Target, the chromosome partitioning protein ParB from Machinavirus: MGTYREGPESTVTHRSHDYSVDALLDIAERHSLVQIPVSRIEWILNETTLDDERVKNADTDYPIIVLHEGSLYIVLDGAHRLAKAVAEGRDTIAAKILVPANLPKPVR

Starting nanobody, numbered sequentially along the chain: QVQLQESGGGLVQAGSSLRLACAATGSISQILETGWYRQAPGKQRGMVAIIMLDGEAEYADSVKGRFTISRDNAKNTVYLQMNSLKPEDTATYYCHADVIEDEDGPSILGDYWGQGTQVTVSS

Structure prediction before any mutation:
């Protein structure tokens, strides 16, 4: 499970490495937009501490970033957007799907 | 829509080999993950082998060294080579795939299962 930190230099932790969200967004720009069933990724909401106000204000028009690793689809960016989509009863959410080879150099 | 069709199952003696194939057809942009699961009577369906788009494969401990998974992306087909078969390998084998499909709308990630092919290994 990754740890997300809000701010100008947001990072996410995955497998003991910290990745810049800005770097992930830059890489994801080259990936196609894919609708992903919420059921494949909503498990992450039980693993993530969410801020109710950020969920309320999330903009689900921005695609989330999902890592396909092993048999899992892991949300790297957009947990609050996902939480809003789930609360609205949506079946799918717009995503960019990365594989481990796409991950940028970690910042830590 | 996407359909998966298995072939290659049958009845063989212990120690024999079989090769399963699973062909995917339909509005397929990309197959991300695909593989084989099996279910024997009275048991839960369990993973046998999966292979990712980049060719990385994962195997259940019980089949490592005996089974080999491979994929032919040009044919949208995944294969399972099963060597040194044991009676314990007797099961219905199901193909599974996570597919990005591109019919007439936005791309969507779907998952699909075949109907299964029986493998029976006699003593």
């Amino acid at each position: 499970m990754g740890t997300y930190r809000e701010g100008p230099e947001s990072t996410v932790t995955h497998r003991s490495h910290d990745y810049s969200v800005d770097a992930l967004l830059d890489i994801a720009e080259r990936h196609s937009l894919v609708q992903i069933p919420v059921s494949r990724i909503e498990w992450i909401l039980n693993e993530t501490t969410l801020d109710d106000e950020r969920v309320k204000n999330a903009d689900t028009d921005y695609p989330i970033i999902v890592l396909h690793e092993g048999s899992l689809y892991i949300v790297l960016d957009g947990a609050h957007r996902l939480a809003k989509a789930v609360a609205e009863g949506r079946d799918t959410i717009a995503a960019k799907i990365l594989v481990p080879a796409n991950l940028p150099k970690p910042v830590r | 829509q996407v359909q998966l069709q298995e072939s290659g199952g049958g009845l063989v003696q212990a120690g024999s080999s079989l090769r399963l194939a699973c062909a995917a057809t339909g509005s397929i942009s990309q197959i991300l993950e695909t593989g084989w699961y099996r279910q024997a009577p009275g048991k839960q369906r369990g993973m046998v082998a999966i292979i990712m788009l980049d060719g990385e494969a994962e195997y259940a401990d019980s089949v490592k060294g005996r089974f080999t998974i491979s994929r032919d992306n040009a044919k949208n087909t995944v294969y399972l080579q099963m060597n040194s078969l044991k009676p314990e390998d007797t099961a219905t084998y199901y193909c599974h795939a996570d597919v990005i499909e591109d019919e007439d709308g936005p791309s969507i990630l779907g998952d699909y299962w075949g109907q299964g092919t029986q493998v029976t290994v006699s003593s």

All structures and binding changes here are computed predictions, not measurements.

## Round 1

The binder takes two mutations, isoleucine 50 to tyrosine in CDR2 and isoleucine 100 to tyrosine in CDR3. Ile50 grazes the target's Ser71, and Ile100 rests on its Val34. The prediction is a large regression from the working design, for now the starting nanobody. No reliable pose emerges. Either ring may be too bulky, but the pair cannot show which.

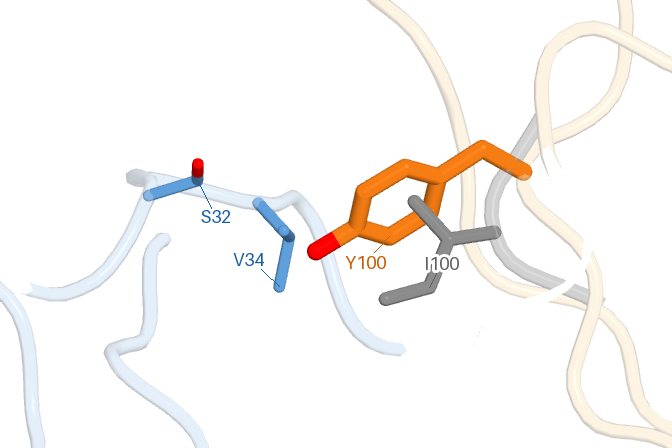
Isoleucine 100 to tyrosine near target Ser32 and Val34, with the old side chain gray, the new one orange and the target's residues blue. Only one of the repeated predictions is pictured each time, with dashes for its possible hydrogen bonds; only those that persist from model to model count as bonds in the text.

## Round 2

In CDR3, isoleucine 108 goes to serine and leucine 109 to asparagine. Ile108 lies against the target's Gln35, while Leu109 makes a backbone hydrogen bond with Gln35 and contacts Ile36 and Tyr73. The variant's affinity is estimated to be far lower than the working design's. Its placement is uncertain, plausibly because polar side chains give up the hydrophobic contact along this target strand.

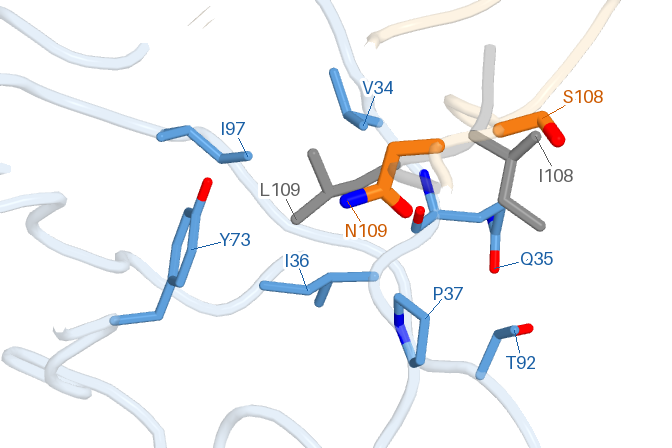
Isoleucine 108 to serine and leucine 109 to asparagine, overlaid on the earlier pose by target Gln35, Ile36 and Tyr73.

## Round 3

The same binder residues, covering target Gln35, Ile36 and Tyr73, change again: isoleucine 108 to tryptophan and leucine 109 to methionine. Predicted affinity declines. Trp108 still touches Gln35, and Met109 keeps leucine's contacts while adding the target's Pro37 and Arg40. The contacts do not explain the loss.

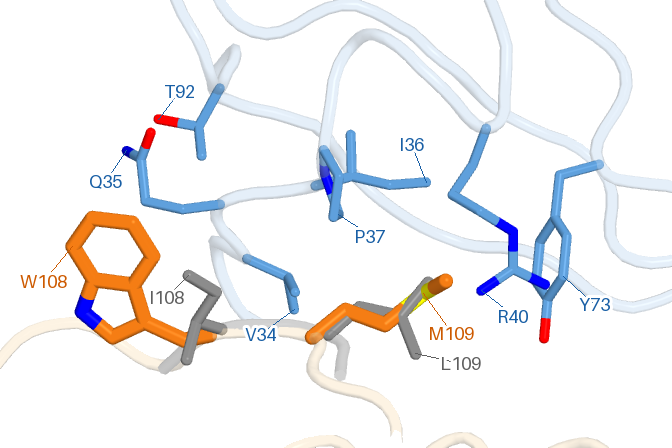
Isoleucine 108 to tryptophan and leucine 109 to methionine near target Gln35, Ile36, Pro37 and Tyr73.

## Round 4

Serine 107 goes to arginine in CDR3. Ser107 touches the target's Val34 and pairs backbones with its Gln35. The substitution is predicted to be about neutral for affinity. Arg107 keeps both contacts and hydrogen-bonds to target Ser32, but the binder's Glu33 loses its bond to target His68. Gain and loss may cancel.

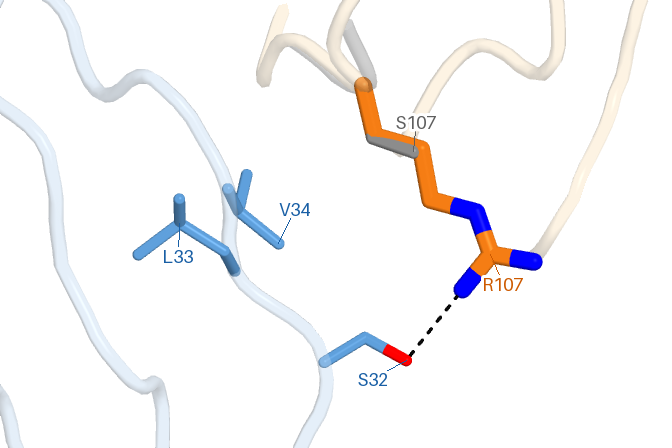
Serine 107 to arginine beside target Ser32, Leu33 and Val34.

## Round 5

Isoleucine 100 to tyrosine now comes alone, replacing the binder residue that sits on target Val34. It is modelled as a large regression from the working design, with no dependable pose. This mutation is therefore enough to account for round 1. The spot by Val34 probably suits a compact aliphatic group better than a long ring with a hydroxyl.

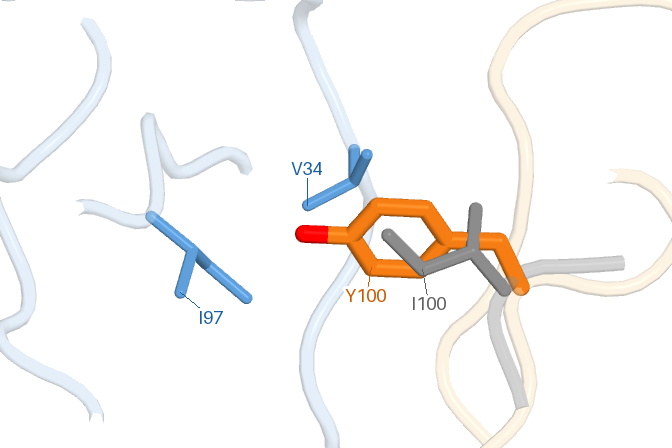
Isoleucine 100 to tyrosine near target Val34 and Ile97.

## Round 6

The mutation is leucine 109 to aspartate, where the binder's side chain lies against target Ile36 and Tyr73. Estimated affinity is far below that of the working design, and the complex cannot be placed with confidence. A carboxylate here would likely have to shed its water against a largely nonpolar surface, a cost that nearby target Arg40 apparently does not repay.

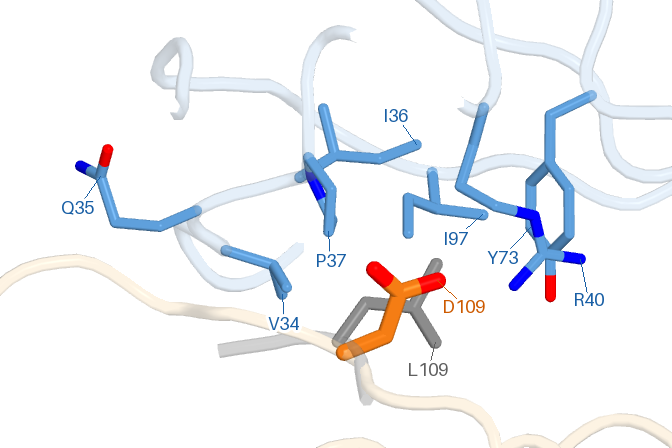
Leucine 109 to aspartate, overlaid on the earlier pose by target Ile36, Arg40 and Tyr73.

## Round 7

Aspartate 98 goes to glycine in CDR3. Asp98 forms a salt bridge with the target's Arg40, and both touches and hydrogen-bonds to its Tyr73. Predicted affinity falls sharply. Gly98 makes no lasting contact, although the binder's Asp111 picks up a salt bridge to Arg40 and its Glu33 bonds to Tyr73. These stand-ins seem a poor replacement for one carboxylate holding both partners, and glycine may also loosen the loop.

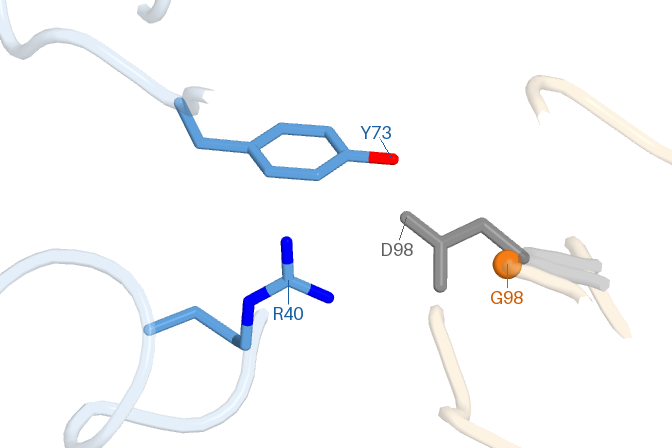
Aspartate 98 to glycine facing target Arg40 and Tyr73.

## Round 8

Glutamate 33 goes to asparagine in CDR1, and isoleucine 108 to aspartate in CDR3. Glu33 hydrogen-bonds to the target's His68 and touches Ser71, while Ile108 covers its Gln35. The pair is predicted to reduce affinity severely, and no trustworthy pose results. Shorter reach at 33 or lost hydrophobic contact at 108 could each be responsible.

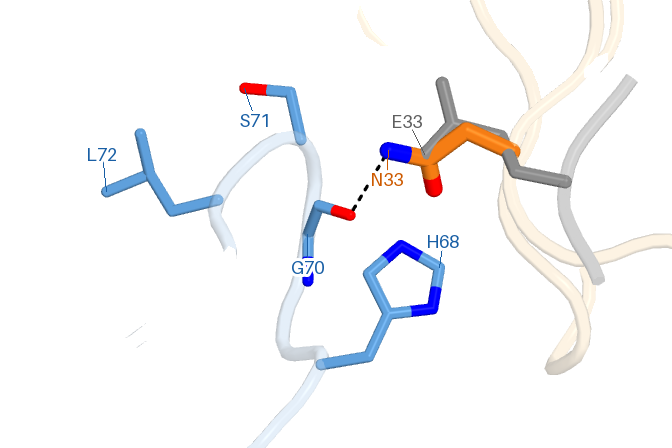
Glutamate 33 to asparagine near target His68, Gly70 and Ser71.

## Round 9

The binder takes serine 107 to leucine and isoleucine 108 to tyrosine, at positions that contact target Val34 and Gln35. The prediction is an improvement on the working design, and both mutations are carried forward.

Leu107 keeps the Val34 contact and the backbone bond to Gln35. Tyr108 spreads across the target's Gln35, Pro37 and Thr92, and the binder's Glu33 gains a hydrogen bond to target Ser71. Leucine is a natural partner for valine, and aromatic rings stack well on proline, so either mutation may contribute.

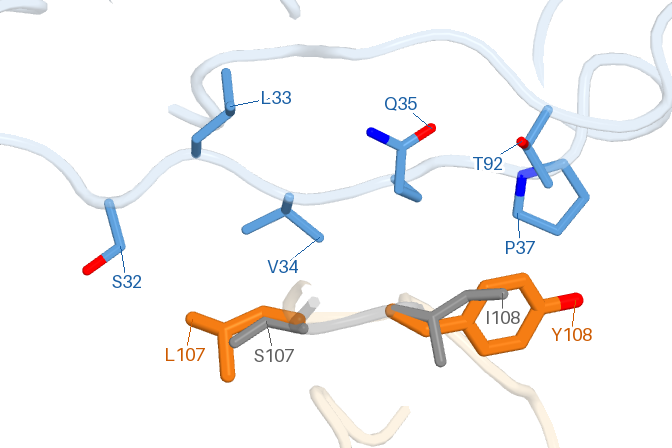
Serine 107 to leucine and isoleucine 108 to tyrosine along target Val34, Gln35, Pro37 and Thr92.

## Round 10

Glutamate 33 to histidine is combined with leucine 109 to methionine. The binder's Glu33 now bonds to target Ser71, and its Leu109 rests on target Ile36 and Tyr73. Affinity is estimated to be close to that of the working design, which stays unchanged. His33 hydrogen-bonds to target His68 and touches Ser71 and Tyr73, while Met109 again reaches Pro37 and Arg40. Position 33 does not seem to need a negative charge, and methionine appears tolerable at 109 in this pairing.

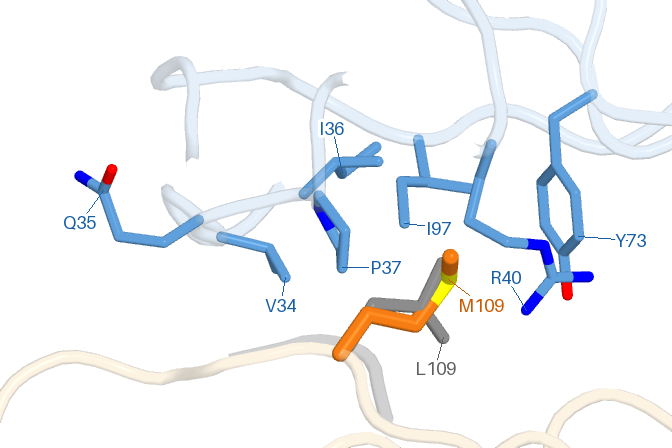
Leucine 109 to methionine among target Ile36, Pro37, Arg40 and Tyr73.

## Round 11

Aspartate 111 goes to methionine in CDR3, where Asp111 only brushes the target's Arg40. Modelled affinity declines. Met111 lies against Arg40, and the binder's Leu32 loses a contact with target Tyr73. An acid near the arginine may help electrostatically even without close contact.

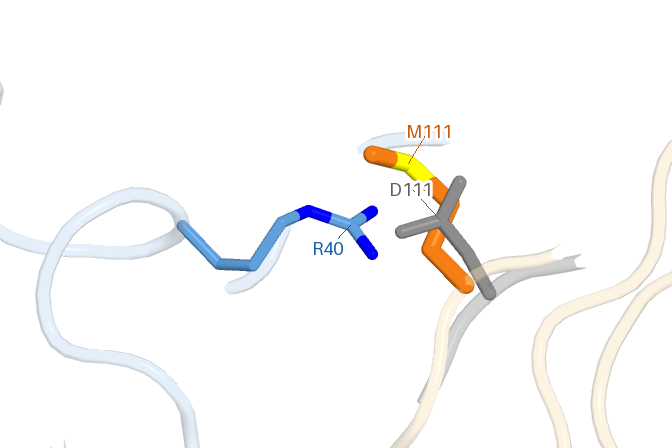
Aspartate 111 to methionine next to target Arg40.

## Round 12

The binder takes leucine 107 to methionine and leucine 109 to phenylalanine. Leu107 contacts target Val34, and Leu109 contacts Ile36 and Tyr73. The substitutions are predicted to reduce affinity. Met107 adds target Ser32 and Phe109 adds Pro37 and Arg40, but the binder's Pro106 leaves Gln35, its Tyr108 leaves Pro37, and its Glu33 loses the bond to Ser71. The larger ring may be nudging the loop out of place.

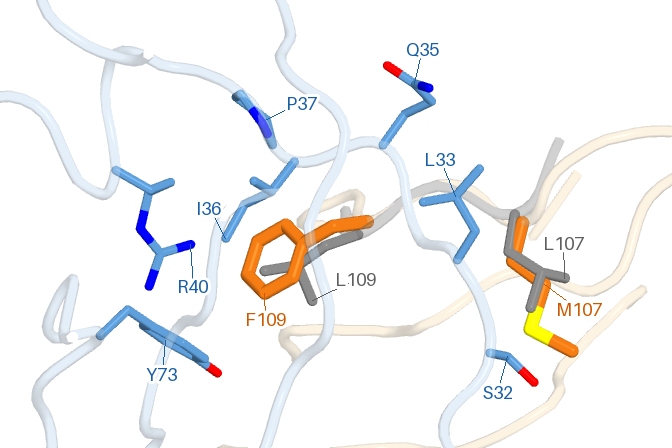
Leucine 107 to methionine and leucine 109 to phenylalanine near target Ser32, Ile36, Pro37 and Tyr73.

## Round 13

Proline 106 to tyrosine comes with leucine 107 to methionine, both in CDR3. Pro106 touches the target's Gln35 and Leu107 its Val34. The model shows essentially no change from the working design, which is retained. Tyr106 still meets Gln35, and Met107 keeps its backbone bond while touching target Ser32 and Val34. This tolerance points to phenylalanine as the likelier problem in round 12.

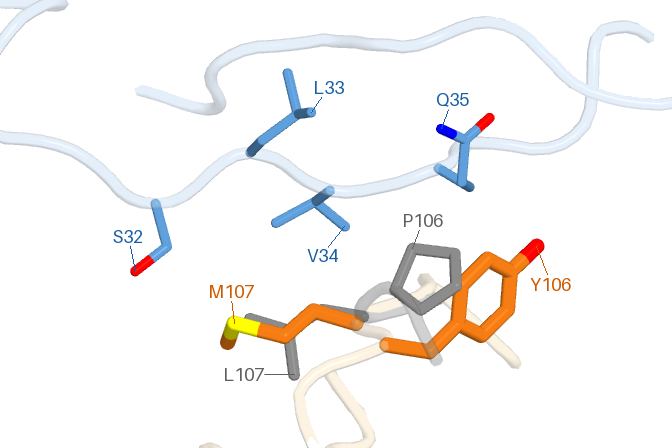
Proline 106 to tyrosine and leucine 107 to methionine beside target Ser32, Val34 and Gln35.

## Round 14

Glutamate 33 goes to glutamine and isoleucine 100 to leucine. The binder's Glu33 bonds to target Ser71, and its Ile100 sits on target Val34. Estimated affinity is near that of the working design, and neither mutation is kept. Gln33 hydrogen-bonds to target His68 instead, and Leu100 stays on Val34. Both probably preserve what matters: polar reach at 33 and a modest aliphatic group at 100.

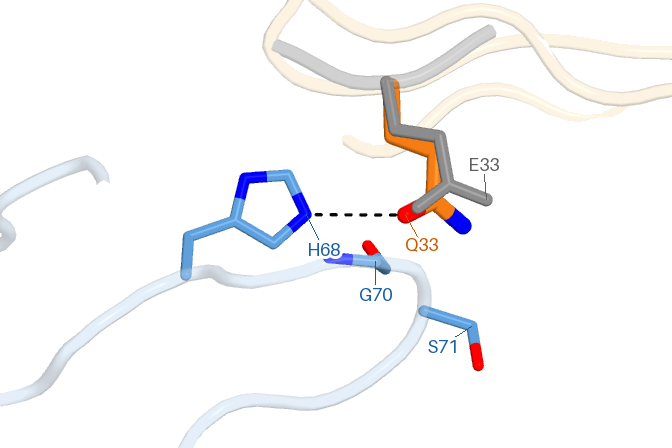
Glutamate 33 to glutamine near target His68, Gly70 and Ser71.

## Round 15

Methionine 52 goes to asparagine in CDR2, and valine 99 to isoleucine in CDR3. Met52 touches the target's Gly70, whereas Val99 has no stable partner. Predicted affinity holds steady, and the working design stands. Neither new residue keeps a hold on the target, but the binder's Leu32 gains contact with target His68 and its Glu33 bonds to the backbone of target Ser71. The Gly70 contact is either minor or offset by these shifts.

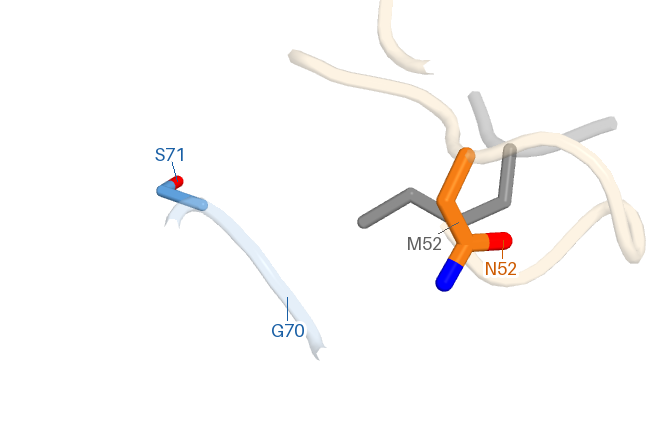
Methionine 52 to asparagine near target Gly70 and Ser71.

## Round 16

The binder takes aspartate 98 to valine and leucine 107 to glutamate. Asp98 holds target Arg40 and Tyr73, and Leu107 lies on Val34. Together the mutations are predicted to reduce affinity greatly. Val98 only skims its former partners, while Glu107 keeps leucine's contacts. The binder's Leu109 gains target Pro37, and its Glu33 loses the bond to Ser71. Given round 7, the missing carboxylate at 98 is the likely cause, though Glu107 may add to it.

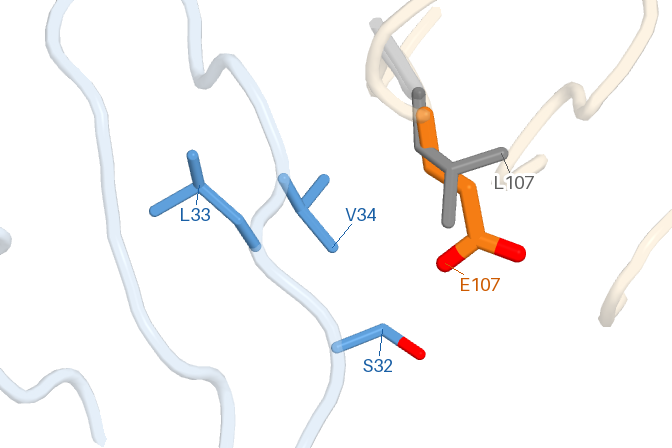
Leucine 107 to glutamate beside target Ser32, Leu33 and Val34.

## Round 17

Leucine 32 goes to arginine in CDR1, and leucine 109 to isoleucine in CDR3. Both leucines touch the target's Tyr73, and Leu109 also meets its Ile36. The prediction is a large regression from the working design, without a credible pose. Arginine may put a charge onto a nonpolar patch, or isoleucine's branch near the backbone may fit poorly; the two effects cannot be separated.

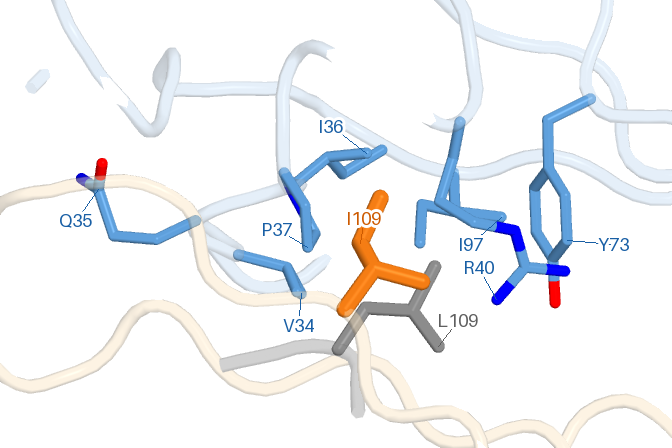
Leucine 109 to isoleucine, overlaid on the earlier pose by target Gln35, Ile36 and Tyr73.

## Round 18

Aspartate 54 goes to glutamate in CDR2, where Asp54 makes no consistent contact with the target. The variant's affinity is estimated to be higher than the working design's, and the mutation is kept. Glu54 just reaches the target's Val99 and Ala101. The extra methylene may allow that reach, but such faint contacts do not explain the gain.

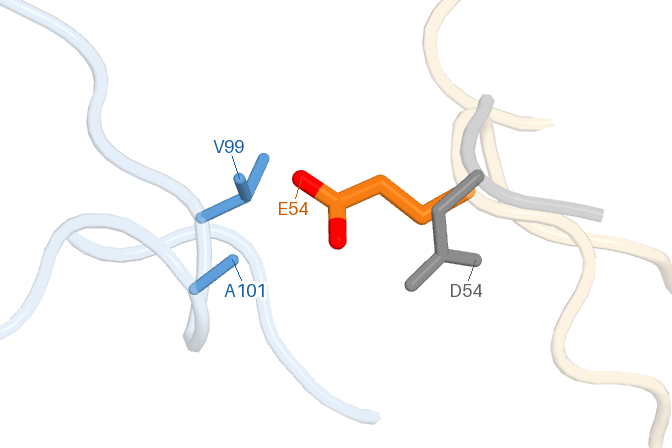
Aspartate 54 to glutamate near target Val99 and Ala101.

## The design and its target

The best design carries aspartate 54 to glutamate, serine 107 to leucine and isoleucine 108 to tyrosine. It is predicted to bind better than the starting nanobody, with a confidently modelled interface.

Final sequence: QVQLQESGGGLVQAGSSLRLACAATGSISQILETGWYRQAPGKQRGMVAIIMLEGEAEYADSVKGRFTISRDNAKNTVYLQMNSLKPEDTATYYCHADVIEDEDGPLYLGDYWGQGTQVTVSS

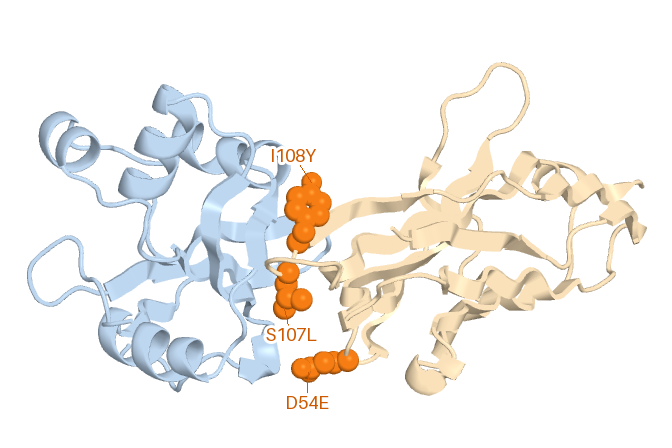
The final complex, with the target pale blue, the binder pale orange and the side chains that differ from the start as orange spheres.

The predictions favor a CDR3 that lies along the target's Val34 to Pro37 strand, with binder residues 107 and 109 bonding through their backbones to Gln35. The binder should keep Asp98 facing target Arg40 and Tyr73, with Asp111 nearby. It needs a compact aliphatic residue at 100, against target Val34, and leucine, or possibly methionine, at 109, against Ile36 and Tyr73. Leu107 and Tyr108 are favored as a pair, with the ring covering target Pro37 and Thr92.

Around this core, the predictions support keeping the binder's Leu32 on target Tyr73 and Ile97, and prefer glutamate to aspartate at binder position 54. Position 33 accepts glutamate, glutamine or histidine, each able to hydrogen-bond to the target's His68 loop region. Binder positions 52, 106 and 107 appear more forgiving.

The clearest mutations to avoid are tyrosine at 100, aspartate at 109 and removal of the acid at 98 or 111. Small polar residues or tryptophan at 108, asparagine, phenylalanine or isoleucine at 109, arginine at 32 and asparagine at 33 are suspect, though each appears only in a pair. Touching more of the target does not by itself raise predicted affinity.